Biochemist: The target is a cytochrome c domain-containing protein from Pseudomonadota.

Its sequence is: MRNLIRMLNLLAVAALAIPTTAQSGNPARGEYMLAAAGCIACHTVPEGGAFLAGGRKLKTDFGTFFTPNITPDLETGIGNWSEEDFVRALKEGKAPDGSRYYPTFPYTSYTRMTRRDMLDLKAYLDEVPAVNNPVPKHDLHFPFGIRASMVGWQMMFFDDAPFEPDPDRSKTWNRGAYLVNGPGHCGECHTPRNILGAIDSDRPLSGNTSGPGGAPVPNITRGPGGIRDWNEDDIVSALEIGLLPDGDFVGGAMTDVIEQSTGKLTVDDLQAIAKYLSSLPPLDSAR

The starting minibinder is: MREEFVRELEELFRRKGLNERFIPAGVRFYERVQANGGKLSDEMIEELINDFVAEALKDNVLEDGRRALKAFVAFVFENADKFGFDLESYFRR

In silico complex, binder last:
């Protein structure tokens, strides 16, 4: 009979916190964020376009844009993008090759999204069907006809500060502020732009006389020509189903936003948006 | 017209507390546009932005440059007819 005597020295191993590597996002939360960020309307050609395959034509005062393919297709989509490539595009307006995006891609607002929401959105996009769909090149004027000038433009006009909650405001108010100024990017249309295409940060949400397709975009502050007489339920009804307080319906480009974005949000998030918008300082409408 | 443009630009910068180091870049832009019959081009706009960036980087005064360029662009827009900036033809193309 062999007796095996083993003396095990228990080393006091400090519990090493194994650093978690960059984790994948949650695709179910990402689907909601896709709606909140308005991806479907811009990246899906109406009437027969493949889901998120790009190629939608956007006419602006600065030229014609064709929205990119954001499906996980390796050749024509974003299938080769890392999570950091995707975050950098939304946060910094910077393509994987280092070139700068035009602000028609609303990174000037998406930069305020949380990293978690960006990663959730990426996780959902990785699950959509890949579609091979090459997109035409843009036909642009200044500032958007010169890619190198976008570095200088970003230095002078792009504020990439993250969203910071106001500790003196409720959670509901801060959720509304986040949605309006981040993924919802309301100010990209509802704020005036200077002749260099930058939003006027001194007049947020006060309207724009020349929005998408040259159409005027209304003031959504409580100033003259805005939503002065709207209560919070009126704002929720407008964003959910397009119903205005006078019984008419929202028209134009905002119809697409309601159908593909705000109309898909939860009631709690619509109420948060309404609370935030109702608190805005009154500004005169742009002329 | 150049002297009036410079005077009004200097008054704007004084009134708004803007860093006057950026005035020469604004004047160069005016002179470039006037040499082109009041017509703007993408190249002139790029030069304006690059001149402001270069000036701001010399002494690390980027925020001063941002404020100055914002005010200058508004001044050009508000006074376009007075100083012969043909904004309409540029945005119609």

Structural biologist: Every structure and binding effect here is a computer prediction rather than a measurement.

Biochemist: The first mutant is R93M. The binder's R93, in its terminal loop, rests against the target's H141. What happens?

Structural biologist: The mutation is predicted to diminish binding sharply, so the starting design remains the current lead. The mutant has no reliable placement on the target, leaving no new contacts to interpret. Losing arginine's contact with H141 may matter, but that is only a guess.

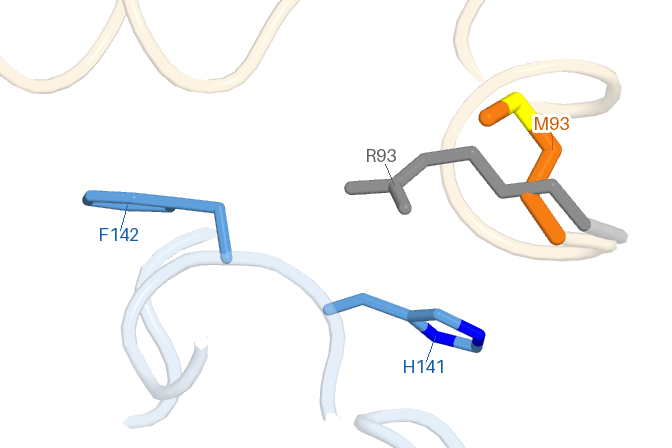
R93M is overlaid on the earlier design's pose near target residues H141 and F142, with the old side chain gray, the new one orange and the target's residues blue. Only one of the repeated predictions is pictured each time, with dashes for its possible hydrogen bonds; some don't hold up in repeat predictions, and the text doesn't count them.

Biochemist: What about E46A? This glutamate in the binder's helix 3 only grazes the target's F142 and I146.

Structural biologist: The modelled interface improves, and the mutant becomes the current lead. A46 makes no persistent target contact here, so the benefit may come from removing a charge beside hydrophobic side chains. Alanine also favors helix formation.

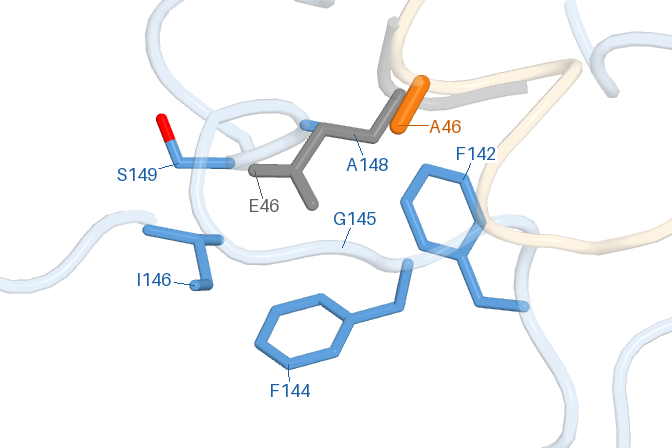
E46A is shown with nearby target residues, including F142, F144 and I146.

Biochemist: On the same helix, V53 sits against the target's M155 and M156. How does V53I fare?

Structural biologist: It is a far poorer predicted binder, so valine stays. No dependable bound arrangement emerges. Isoleucine adds just one carbon, which suggests there is little spare room against this target helix.

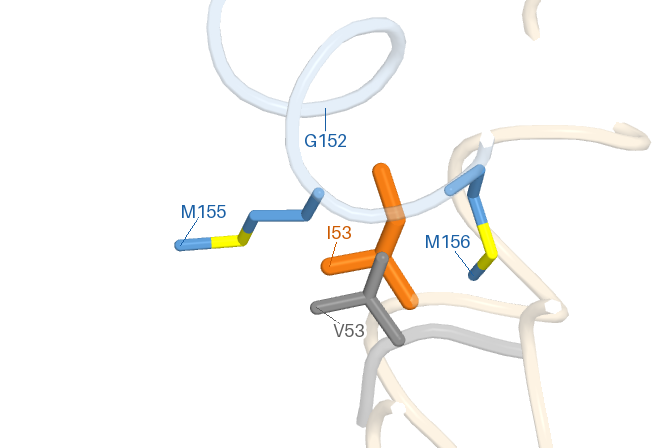
V53I appears beside target residues G152, M155 and M156.

Biochemist: In the binder's helix 5, F91 touches the target's I195. What does F91Y do?

Structural biologist: It is predicted to stabilize the complex and is carried forward. Y91 contacts the target's F62 and I195 and hydrogen-bonds to the I195 backbone. The added hydroxyl probably supplies a polar anchor while the ring preserves the packing.

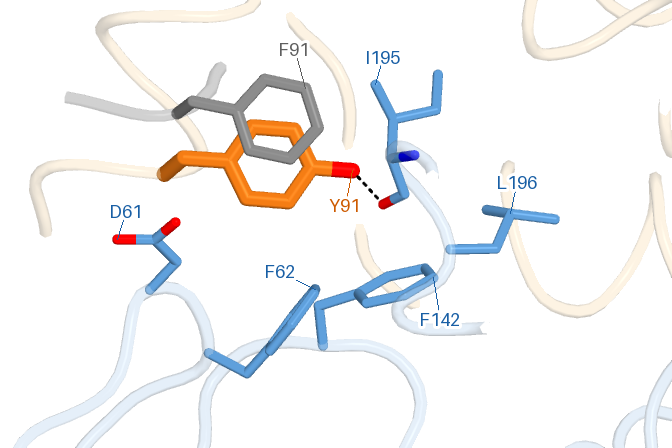
F91Y is shown among target residues including F62, I195 and L196.

Biochemist: R66, in the binder's helix 4, hydrogen-bonds to the backbone of the target's M155 and leans on M156. And R66M?

Structural biologist: Predicted binding diminishes drastically, and arginine is kept. The mutant cannot be placed with any certainty. Methionine is similarly long, but its side chain cannot donate a hydrogen bond, so it probably loses an anchor at the end of the target helix.

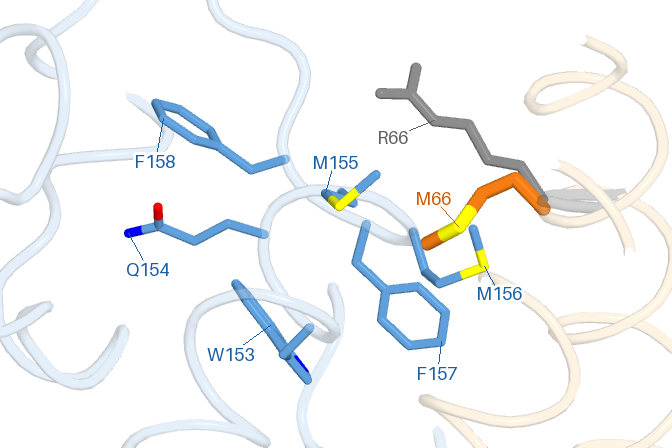
R66M is overlaid on the earlier design's pose beside target residues W153 through F158.

Biochemist: Further along helix 4, F77 lies against the target's I195. What comes of F77E?

Structural biologist: This mutant is a better predicted binder and takes over as the current lead. E77 contacts the target's N194 and I195 and hydrogen-bonds to the I195 backbone, something a phenyl ring cannot do and a plausible source of the gain. Elsewhere, the binder's L87 meets I195, while Y91 loses its backbone hydrogen bond and its contact with the target's F62.

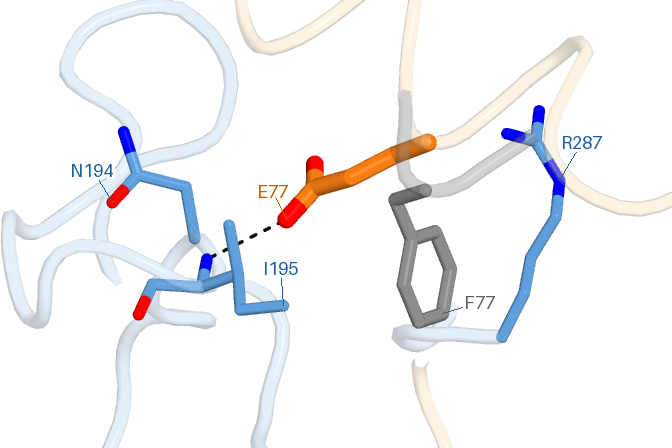
F77E is drawn with target residues N194, I195 and R287.

Biochemist: Back in the binder's helix 3, I45 contacts the target's F142 and L196. How does I45L compare?

Structural biologist: It is predicted to boost binding, so it joins the current lead. L45 has the same two partners, and the binder's L87 eases away from the target's I195. Those contacts don't explain the gain, though leucine's different branching may suit the site or the helix better.

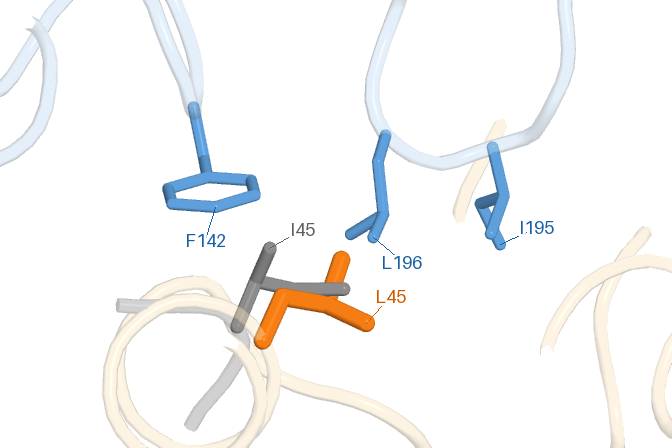
I45L is shown beside target residues F142, I195 and L196.

Biochemist: The binder's Y91 now rests on the target's I195 alone. What happens with Y91W?

Structural biologist: Predicted binding is about the same, and tyrosine stays. W91 reaches the target's F62 and N194 as well as I195, but the broader contact brings no evident advantage.

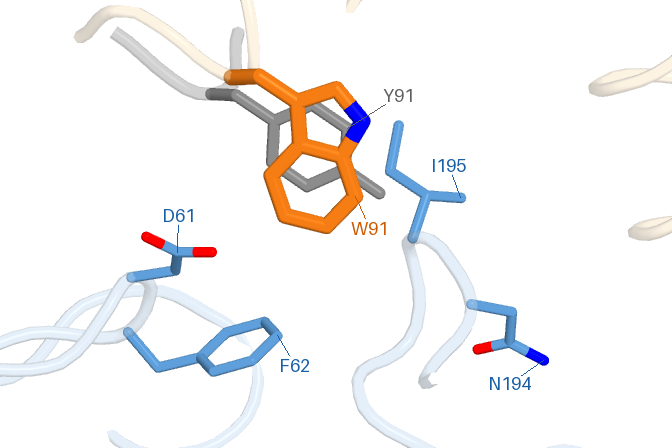
Y91W appears with target residues D61, F62, N194 and I195.

Biochemist: And L45V, where the binder's leucine touches the target's F142 and L196?

Structural biologist: The modelled interface deteriorates, so leucine is retained. V45 keeps both partners, and the binder's R93 gains a hydrogen bond to the F142 backbone, but its L69 loses contact with L196. The shorter valine may fill this hydrophobic space less well.

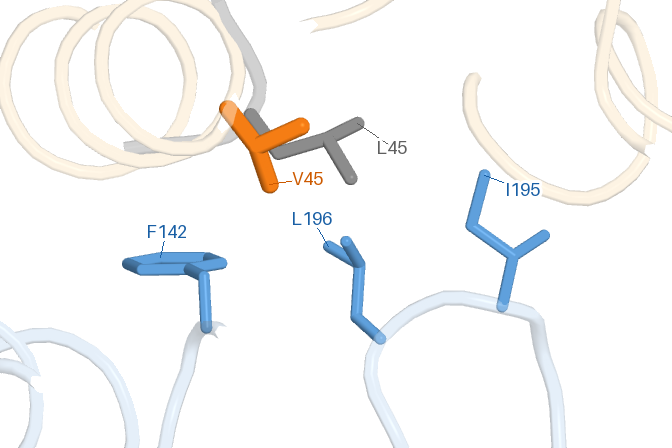
L45V is drawn near target residues F142, I195 and L196.

Biochemist: What does L45E do at that same contact with the target's F142 and L196?

Structural biologist: It is predicted to destabilize the complex and is set aside. E45 still touches both. Around the target's I195, the binder's V73, E77 and L87 gain contact while Y90 loses it. The likely cost is stripping water from a carboxylate between nonpolar side chains.

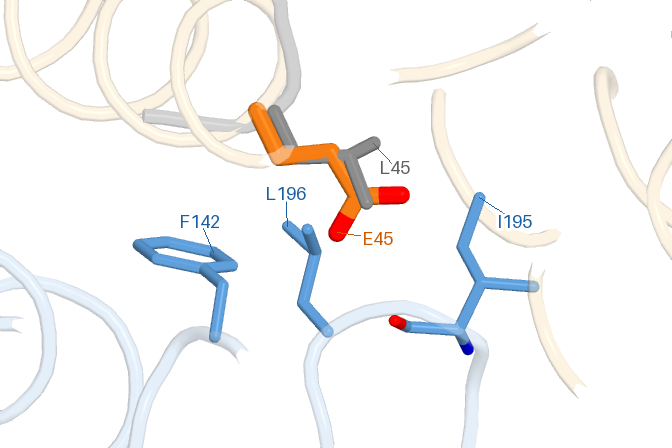
L45E is shown with target residues F142, I195 and L196.

Biochemist: L87, in the binder's helix 5, just brushes the target's I195. How about L87A?

Structural biologist: The modelled interface holds steady, and the current lead is unchanged. A87 also only skims I195, suggesting that leucine's bulk contributes little there.

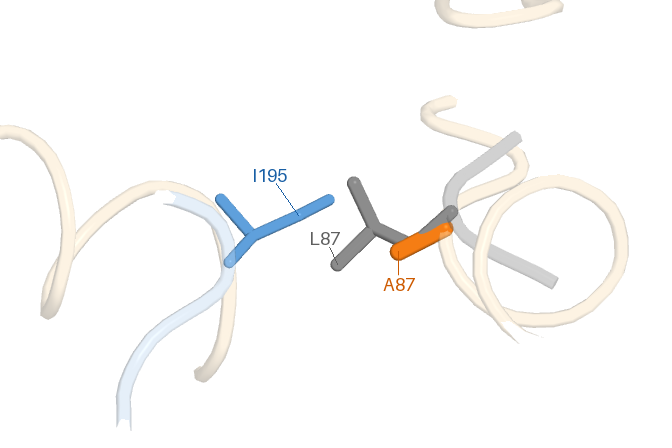
L87A appears alongside target residue I195.

Biochemist: Y91F restores the binder's original residue where tyrosine contacts the target's I195. What is the result?

Structural biologist: It is a comparable predicted binder, so Y91 remains. F91 touches the target's F62 and I195, and the binder's V73, E77 and L87 pick up contact with I195 as Y90 drops it. Tyrosine's hydrogen bond is already absent after F77E, which may be why its hydroxyl is now dispensable.

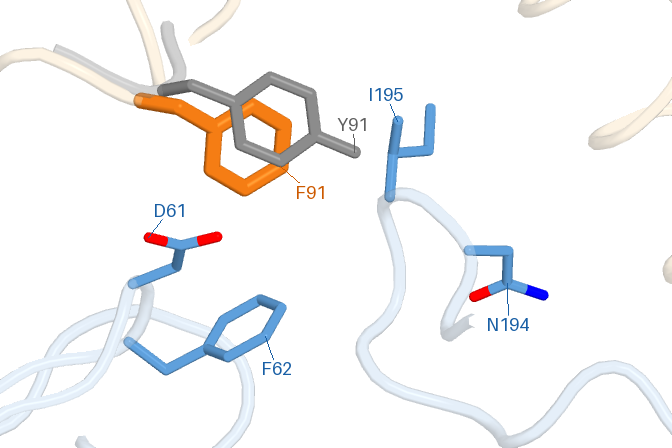
Y91F is drawn with target residues D61, F62, N194 and I195.

Biochemist: In the binder's helix 4, L69 nestles against the target's M156, F157 and L196. What follows from L69Y?

Structural biologist: The modelled interface deteriorates severely, and the mutation is dropped. Y69 retains all three partners, but the binder's R66 loses a hydrogen bond to the target's F158 backbone, and its V73 loses contact with L196. The bulkier ring may push its neighbors out of position.

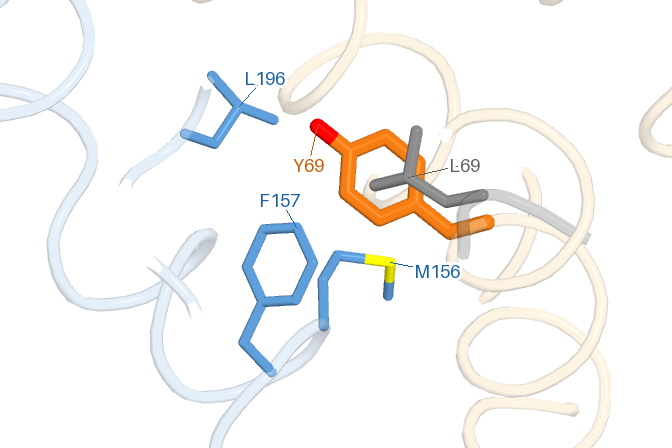
L69Y is shown beside target residues M156, F157 and L196.

Biochemist: Returning to the binder's L45, against the target's F142 and L196, how does L45Y fare?

Structural biologist: That mutant is a poorer predicted binder and is not kept. Y45 contacts the target's I195 and L196 but gives up F142. Again the binder's V73, E77 and L87 gain contact with I195 while Y90 loses it. Tyrosine seems too large to sit where leucine does.

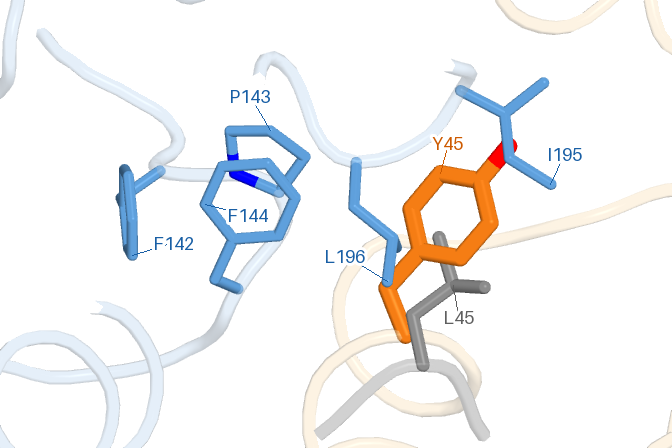
L45Y appears among target residues including F142, I195 and L196.

Biochemist: V73, in the binder's helix 4, lies against the target's N194 and L196. What about V73H?

Structural biologist: It is predicted to destabilize the complex greatly, so valine stays. H73 touches and hydrogen-bonds to N194 but loses L196, and the binder's R66 loses its bond to the target's F158 backbone. The new polar contact apparently cannot repay the disturbed fit.

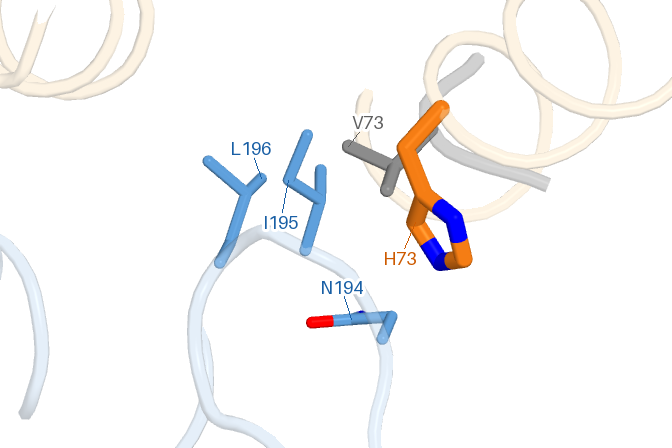
V73H is drawn with target residues N194, I195 and L196.

Biochemist: The binder's R93 now has only a glancing contact with the target's H141. What does R93L do?

Structural biologist: Predicted binding is essentially unchanged, and the current lead stands. L93 makes no lasting target contact. Arginine may matter less now that it is scarcely engaged, but the contacts don't fully explain the contrast with R93M.

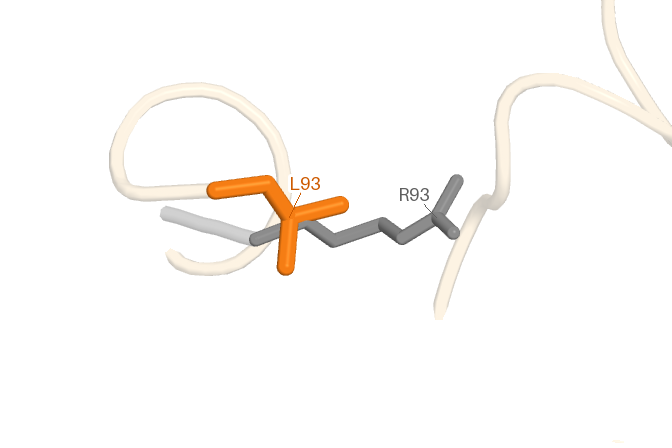
R93L is shown with no target residue close enough to be drawn.

Biochemist: Which design is best overall?

Structural biologist: The one carrying I45L+E46A+F77E+F91Y. It is a far better predicted binder than the start, and its interface is modelled with confidence.

Its sequence is: MREEFVRELEELFRRKGLNERFIPAGVRFYERVQANGGKLSDEMLAELINDFVAEALKDNVLEDGRRALKAFVAFVEENADKFGFDLESYYRR

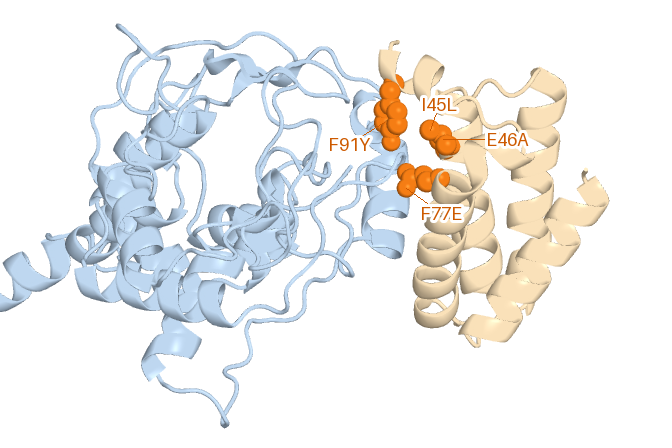
The whole final complex is shown with the target pale blue, the binder pale orange and the side chains that differ from the start as orange spheres.

Biochemist: So what does this target want from a binder?

Structural biologist: The predictions favor closely fitted aliphatic side chains on the binder's helices 3 and 4, covering the target's F142, M155, M156, F157 and L196. Leucine is the best residue tried at binder position 45, and V53, L69 and V73 each fare much worse with the one larger replacement examined. The binder's I49 belongs to this patch too, though it is never varied. At its edge, position 46 prefers alanine to glutamate.

Around that patch, they favor polar side chains that reach the target's backbone: the binder's R66 at M155 and F158, and its E77 at I195. The model also has the binder's D42 bonding to the target's F142 backbone and its K70 forming a salt bridge with the target's D202, both untested by mutation. With E77 and L45 in place, position 91 accepts phenylalanine, tyrosine or tryptophan, position 87 tolerates alanine, and position 93 tolerates leucine.

They disfavor crowding the central patch, putting a shorter, charged or bulky side chain at position 45, and giving up arginine's hydrogen bonding at 66. An added contact seems to help only when the surrounding hydrophobic fit survives.